Fitting a nanobody to a site of mixed polarity on a GST C-terminal domain

A binder for this site has to cover greasy and charged groups that sit side by side. One helix presents leucine and isoleucine next to glutamate and glutamine, while a nearby loop rich in glycine and serine offers exposed backbone. Burying the hydrocarbon is generally favorable, but any polar group buried along with it needs a partner to replace the water it loses.

The target was a GST C-terminal domain-containing protein from Cyanophyceae, possibly one domain of a longer chain: MLPSDAKDLAIVGMVELATNELLPATVPLSPVMLGLSAGDPEKIEQALQKISIVLKFFESLLDERPFFGSENITLAEPLAGTVLPWLPRGGVSLSGYPKLNAWCDRIQARPSWQATEATPEIMEAFKSSPMIARMAAAQNS

The starting binder was a nanobody of 113 residues: EVQLVESGGGVVQPGGSLRLSCVASRIPVRDNPMAWYRQTPGNQRDWLATILTNGVLLYADSVKGRFTVSRDNAKNTVYLQMNSLRPEDTALYYCRDINLDYWGQGTLVTVSS

This is the structural model for those sequences.
């Protein structure tokens, strides 16, 4: 669902752009997020700088309403939900961004989110997958 | 008012050790990535080490094996244990909260014979 107000529609569009900026910036953190390795320290440190900038921007897009540009869930929520709730697993807490942190808590409390949340059993299966094995081999080569 | 205060700097001989402390006020050190940097006159600050919120430790190649970063959540303090110090480690040392971009005032470490 998209807001009808032009300003609020622009907010949803900016969430999409910020998500597209954030996703590649988190790539160096992927081994940490998945519990596979410590990753490349220099690349992670550089990534933390970029991530911080994008998180400040996400924070600025939230106002008094519970969702981006809306009282109700929009397309912004599933887009940002692909990355923001995962950052704490990579060692980047959202507590320094109170609106964004509260937003993440609201998203994670939803039954639809909980139905897709990775359990310890799912995470162990994912770590054993052929895709993860190829990623780990490429990282070591 | 958020403040980061470094301490523990001083003069030490080559091969010696120092432990730097960074005490935070008004923010929990457990909630953000915390890092150590150093600076010599006329140069940019160099990144040394980071502790992520999940406890993962990152080190620059130049200090890996000699420096250890750690955190004491009860004291709201981040530490940098520096071993096998060399004259080129002489610098002003800063801690930083990466997400909030807060810096301390720095503590001076001098390694001289």
């Amino acid at each position: 669902m998209l807001p009808s107000d032009a300003k609020d529609l622009a907010i949803v569009g900016m969430v999409e752009l910020a998500t597209n900026e954030l996703l590649p910036a988190t790539v160096p953190l992927s081994p940490v997020m998945l519990g596979l390795s410590a990753g490349d320290p220099e690349k992670i440190e550089q990534a933390l700088q970029k991530i911080s900038i994008v998180l400040k921007f996400f924070e600025s897009l939230l106002d008094e309403r519970p969702f981006f540009g809306s009282e109700n869930i929009t397309l912004a929520e599933p887009l940002a939900g692909t990355v923001l709730p995962w950052l704490p697993r990579g060692g980047v807490s959202l507590s320094g961004y109170p609106k964004l942190n509260a937003w993440c808590d609201r998203i994670q409390a939803r039954p639809s989110w909980q139905a897709t949340e990775a359990t310890p059993e799912i995470m162990e299966a994912f770590k054993s997958s052929p895709m993860i094995a190829r990623m780990a081999a490429a990282q070591n080569s | 008012e958020v403040q980061l205060v470094e301490s523990g700097g001083g003069v030490v001989q080559p091969g010696g050790s120092l432990r730097l402390s960074c005490v935070a006020s008004r923010i929990p050190v457990r909630d953000n990535p915390m890092a150590w940097y150093r600076q010599t006159p006329g140069n940019q600050r160099d990144w040394l080490a980071t502790i992520l919120t999940n406890g993962v430790l990152l080190y620059a190649d130049s200090v890996k094996g000699r420096f250890t970063v750690s955190r004491d959540n009860a004291k709201n303090t981040v530490y940098l244990q520096m071993n096998s110090l060399r004259p080129e480690d002489t610098a002003l040392y800063y801690c930083r909260d990466i997400n909030l971009d807060y810096w301390g005032q720095g503590t001076l470490v001098t390694v001289s014979s």

Residues are numbered sequentially along each chain, without an antibody numbering scheme. All structures and binding outcomes here came from a prediction model, and none was measured.

In the starting model, the binder's framework residues Tyr37 and Trp47 and its CDR2 residue Thr50 hydrogen-bonded to target Glu45. CDR2 also lay against the target loop around Gly91, while CDR1 and CDR3 reached target Leu48 and the stretch from Ser93 to Tyr97. In each round a script made one swap in the baseline, the best design up to then.

The first round tried L100T in CDR3, and predicted affinity fell. Binder Leu100 had rested against target Gly96, and with threonine the model found no convincing way to dock the nanobody. A shorter, more polar side chain may have covered that spot less well.

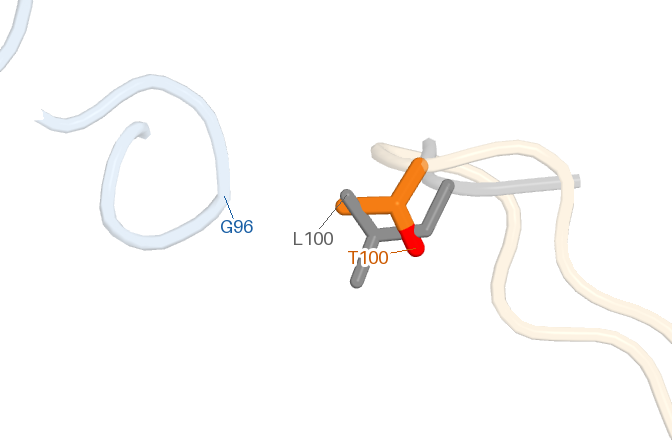
L100T beside target Gly96, with the old side chain in gray, the new one in orange and the target's residues in blue. Here and below, any dashes link polar atoms that lie close in one sampled model; the text goes by what most predictions agree on, which may be fewer bonds.

T50N, in CDR2, was also expected to hurt. The hydroxyl of binder Thr50 had bonded to target Glu45, and the asparagine variant had no reliable placement. Asparagine can donate hydrogen bonds too, so the position seemed to need threonine's particular reach and shape.

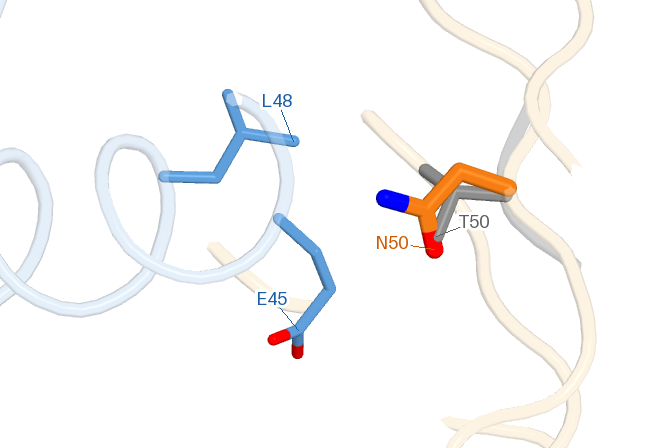
T50N with target Glu45 and Leu48.

Next came N32T in CDR1, which was superior by the score and became the baseline. Binder Asn32 had only grazed target Ser93 and Gly96, and threonine made no lasting contact at all. Elsewhere, binder Leu100 picked up packing on target Tyr97, and binder Asp31 lost a hydrogen bond to target Ser95. The benefit was probably indirect, perhaps through the shape of the loop.

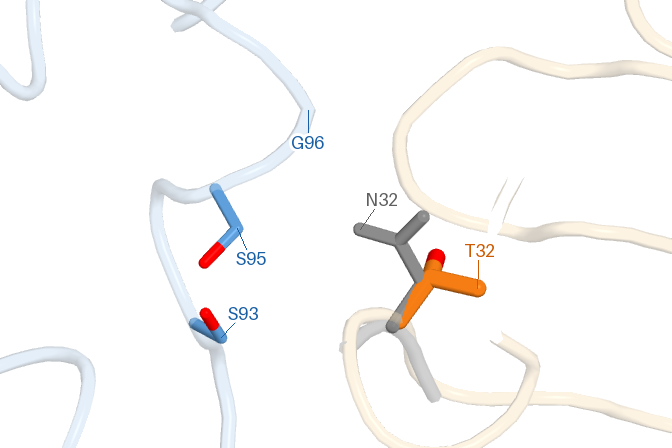
N32T near target Ser93, Ser95 and Gly96.

With T53V in CDR2, predicted affinity dropped sharply. Binder Thr53 had bonded backbone to backbone with target Gly91, bonded through its side chain to the backbone of Gly91 and Val92, and packed on Gly91 and Ser93. The valine variant could not be docked with confidence. Valine is nearly the same shape but has a methyl in place of the hydroxyl, which strongly suggests that this hydroxyl anchored CDR2 to the target loop.

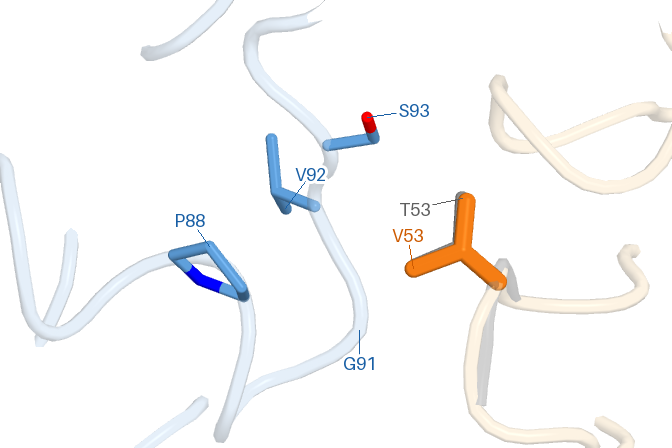
T53V against target Gly91, Val92 and Ser93.

The CDR3 swap I98S was expected to help, and it joined N32T in the baseline. Binder Ile98 had simply packed on target Leu48. Serine kept that contact and added a hydrogen bond to target Glu45, so a small polar residue apparently suited this boundary between grease and charge. Binder Leu100 also gained packing on target Gly96, while binder Thr53 lost its packing on target Ser93.

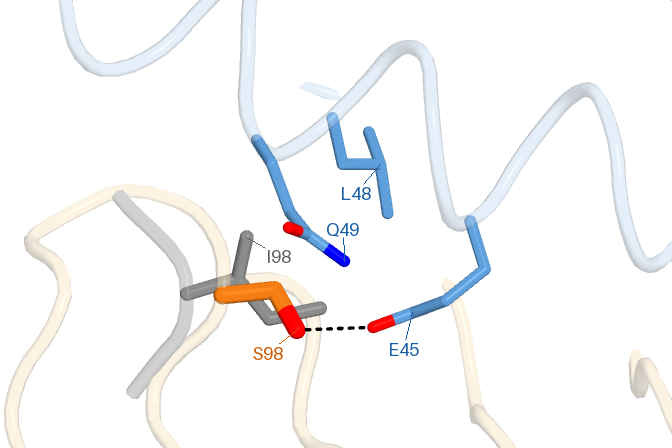
I98S with target Glu45, Leu48 and Gln49.

L52R, in CDR2, was far inferior by the score. Binder Leu52 had lain against target Leu48 and Gly91, and arginine left the model without a credible complex. A long, charged side chain was probably hard to fit into this snug, largely nonpolar spot.

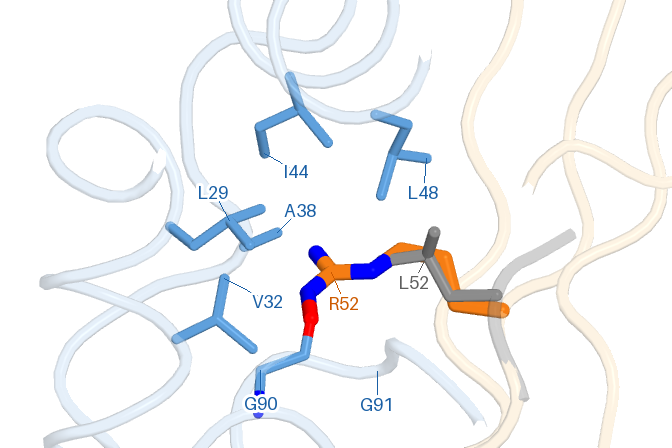
L52R among target Val32, Ile44, Leu48 and Gly91.

T50P brought a steep fall in predicted affinity. Proline could not replace the hydrogen bond from binder Thr50 to target Glu45, and no dependable pose emerged. It also lacks a backbone NH, so it may have disturbed the strand leading into CDR2.

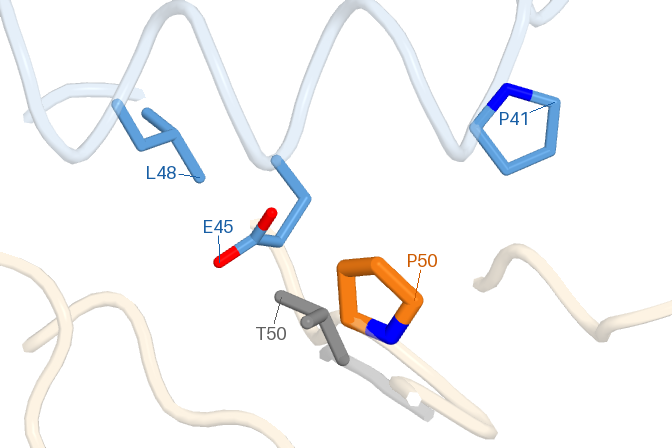
T50P with target Pro41, Glu45 and Leu48.

In CDR1, P33Y was expected to hurt. Binder Pro33 had packed on target Leu48 and Val92. Tyrosine kept both contacts and added a hydrogen bond to the Leu48 backbone, and binder Asp31 gained a backbone bond to target Ser95. However, binder Ser98 lost its packing on Leu48. The larger ring may have crowded that neighbor, or the loop may have missed proline's stiffness.

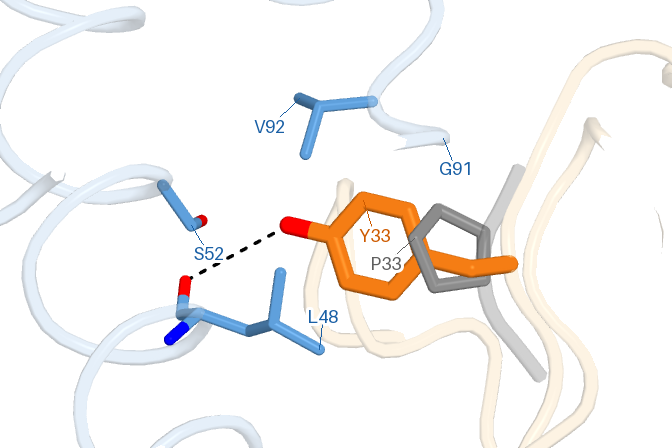
P33Y with target Leu48, Ser52 and Val92.

T50Y scored far below the baseline. Tyrosine has a hydroxyl, like the binder threonine that had bonded to target Glu45, but carries it at the far end of a bulky ring, and the docking became uncertain. Taken with asparagine and proline, this suggested that the position needed a donor on a very compact side chain.

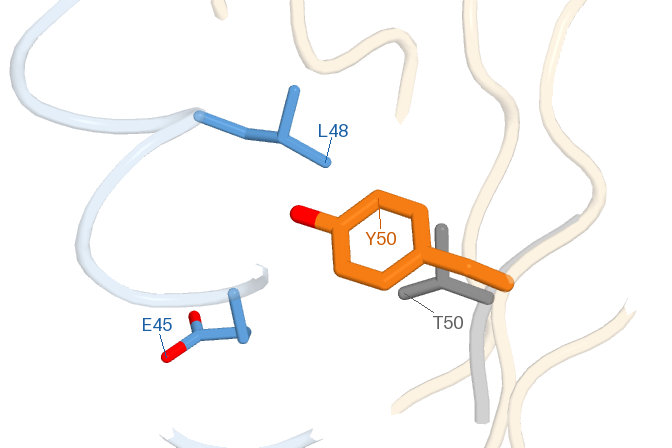
T50Y beside target Glu45 and Leu48.

Predicted affinity also fell steeply with R96D, at the base of CDR3. Binder Arg96 had made only glancing contact with target Glu45 and Gln49 in this baseline, yet the aspartate variant had no trustworthy pose. Charge is a likely reason, since the swap replaced a positive group near Glu45 with a negative one.

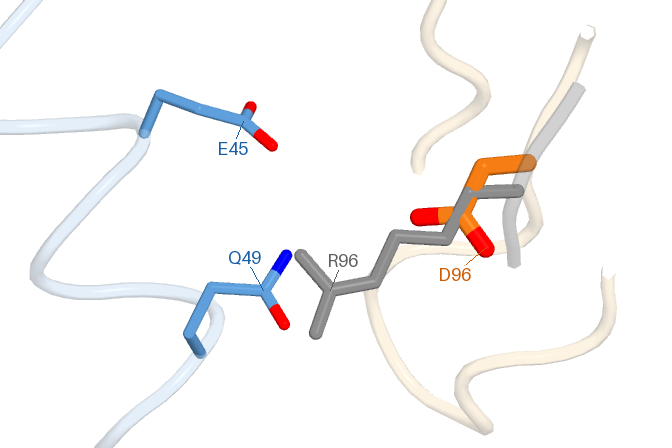
R96D near target Glu45 and Gln49.

N54Y, in CDR2, was expected to hurt badly. Binder Asn54 had hydrogen-bonded to the backbone of target Arg89 and packed on Gly91. With tyrosine, the model could not settle on a complex. A small amide can tuck against exposed backbone, where an aromatic ring probably had too little room.

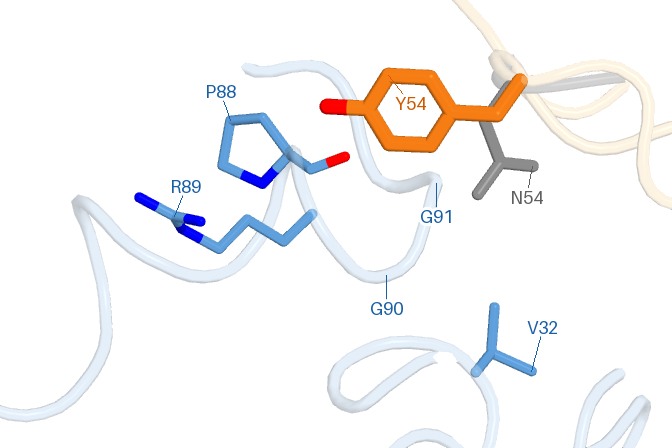
N54Y with target Arg89, Gly90 and Gly91.

L52F was markedly inferior by the score. Phenylalanine retained binder Leu52's contacts with target Leu48 and Gly91 and reached Val32 and Ile44 as well. Binder Val56 gained contacts with target Val32 and Gly35, as did binder Leu58 with target Ser37. Meanwhile, binder Asp31 stopped packing on target Ser95, binder Trp47 came off target Glu42, and binder Tyr37 lost a hydrogen bond it had by then formed with target Gln49. The ring may have tilted the nanobody, and together with arginine it suggested a limit on size here.

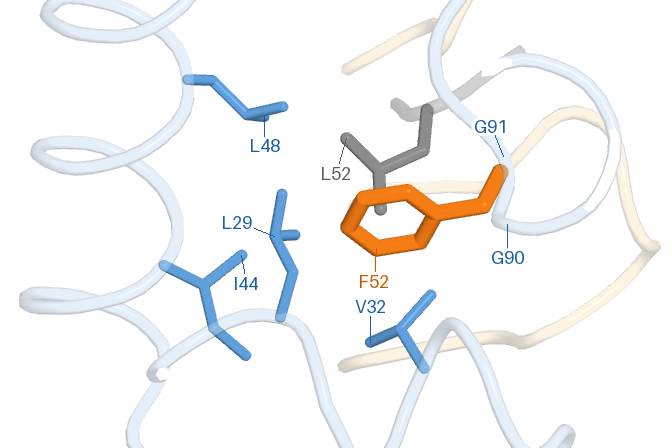
L52F among target Val32, Ile44, Leu48 and Gly91.

With N99E in CDR3, predicted affinity rose greatly, and the swap was carried forward alongside N32T and I98S. Binder Asn99 had made hydrogen bonds involving target Ser52, Ser93 and Tyr97 and had packed on Tyr97, whereas glutamate only packed on Ser52. Elsewhere, binder Tyr37 gained packing on target Glu45 but lost its bond to Gln49. Binder Leu52 reached target Ile44, and binder Thr53 bonded to the target Ser93 backbone. Binder Asp31 and Pro33 lost packing on target Ser95 and Val92, respectively. The glutamate's own contact did not explain so large a gain, though the nanobody may have settled into a better position overall.

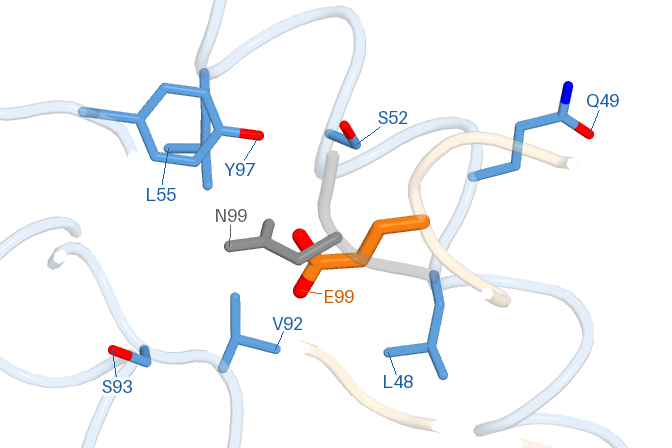
N99E with target Gln49, Ser52, Ser93 and Tyr97.

L58R, in CDR2, sent predicted affinity sharply down. Binder Leu58 had packed on target Pro41 and Ile44, and the arginine variant gave no believable docking. That small nonpolar patch seemed poorly suited to a longer side chain with a charged tip.

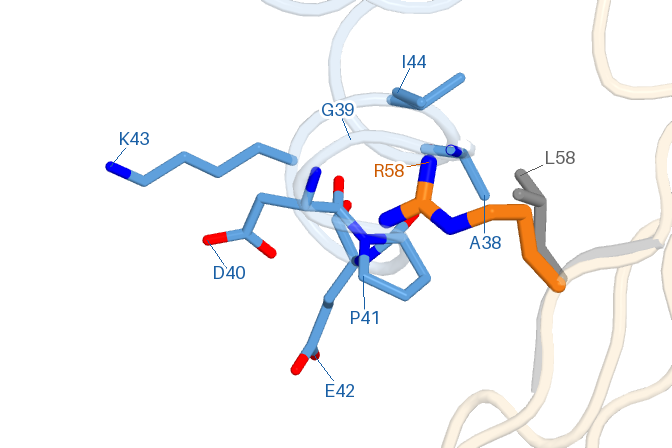
L58R laid onto the earlier design's pose, near target Pro41, Glu42 and Ile44.

At the same position, L58Y was also expected to hurt severely. Tyrosine kept the packing on target Pro41 and Ile44 and extended to Val32 and Gly39. Binder Asp31 gained contacts with target Ser93, and binder Leu52 with target Val32. But binder Tyr37 lost both its hydrogen bond and its packing with target Glu45, and binder Trp47 lost target Glu42. As with phenylalanine at position 52, added bulk appeared to pull the framework away from the helix.

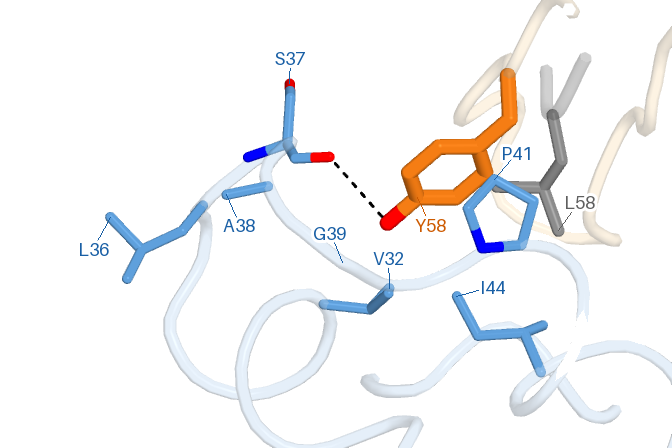
L58Y with target Val32, Gly39, Pro41 and Ile44.

E99F, in CDR3, was inferior by the score. Where binder Glu99 had touched only target Ser52, phenylalanine packed on Leu48, Ser52, Val92 and Tyr97 and made a backbone hydrogen bond to Ser52. CDR2 gave ground, with binder Leu52 losing target Ile44 and binder Thr53 losing its packing on target Gly91 and its bond to the Val92 backbone. Both asparagine and phenylalanine touched more of the target than glutamate did, possibly at the expense of CDR2's fit.

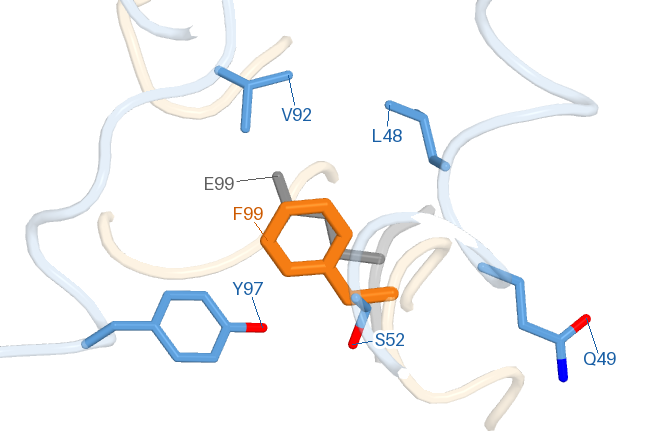
E99F with target Leu48, Ser52, Val92 and Tyr97.

The best design overall was N32T/I98S/N99E, far superior to the start by the score and with a confidently predicted interface: EVQLVESGGGVVQPGGSLRLSCVASRIPVRDTPMAWYRQTPGNQRDWLATILTNGVLLYADSVKGRFTVSRDNAKNTVYLQMNSLRPEDTALYYCRDSELDYWGQGTLVTVSS

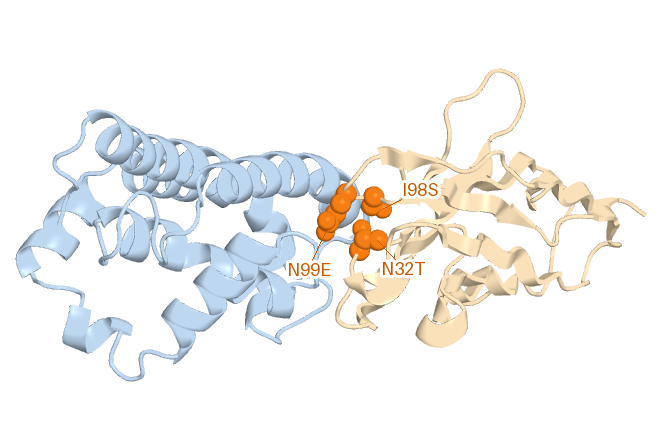
The whole final complex, with the target in pale blue, the binder in pale orange and the side chains that differ from the start as orange spheres.

The predictions favor a binder that surrounds target Glu45 with polar partners. In the final model, binder Tyr37, Thr50 and Ser98 hydrogen-bonded to it, Trp47 packed against it, and Arg96 formed a salt bridge with it. Along the target loop from Arg89 to Ser93, they favor small side chains that can bond to backbone, namely binder Thr53 and Asn54. Over target Pro41, Ile44 and Leu48, they favor modest nonpolar residues, with leucine at binder positions 52 and 58 and proline at 33. Threonine at 32 and glutamate at 99 were preferred too, for less direct reasons.

The changes to avoid, by these predictions, are removing or displacing the hydroxyls at binder positions 50 and 53, placing a negative charge at 96, and putting arginine on the nonpolar patch. Aromatic swaps fared worse wherever they were tried, even when they touched more of the target. Extra contacts appeared to be worth little here if they loosened the hold on the Glu45 helix or the Gly91 loop.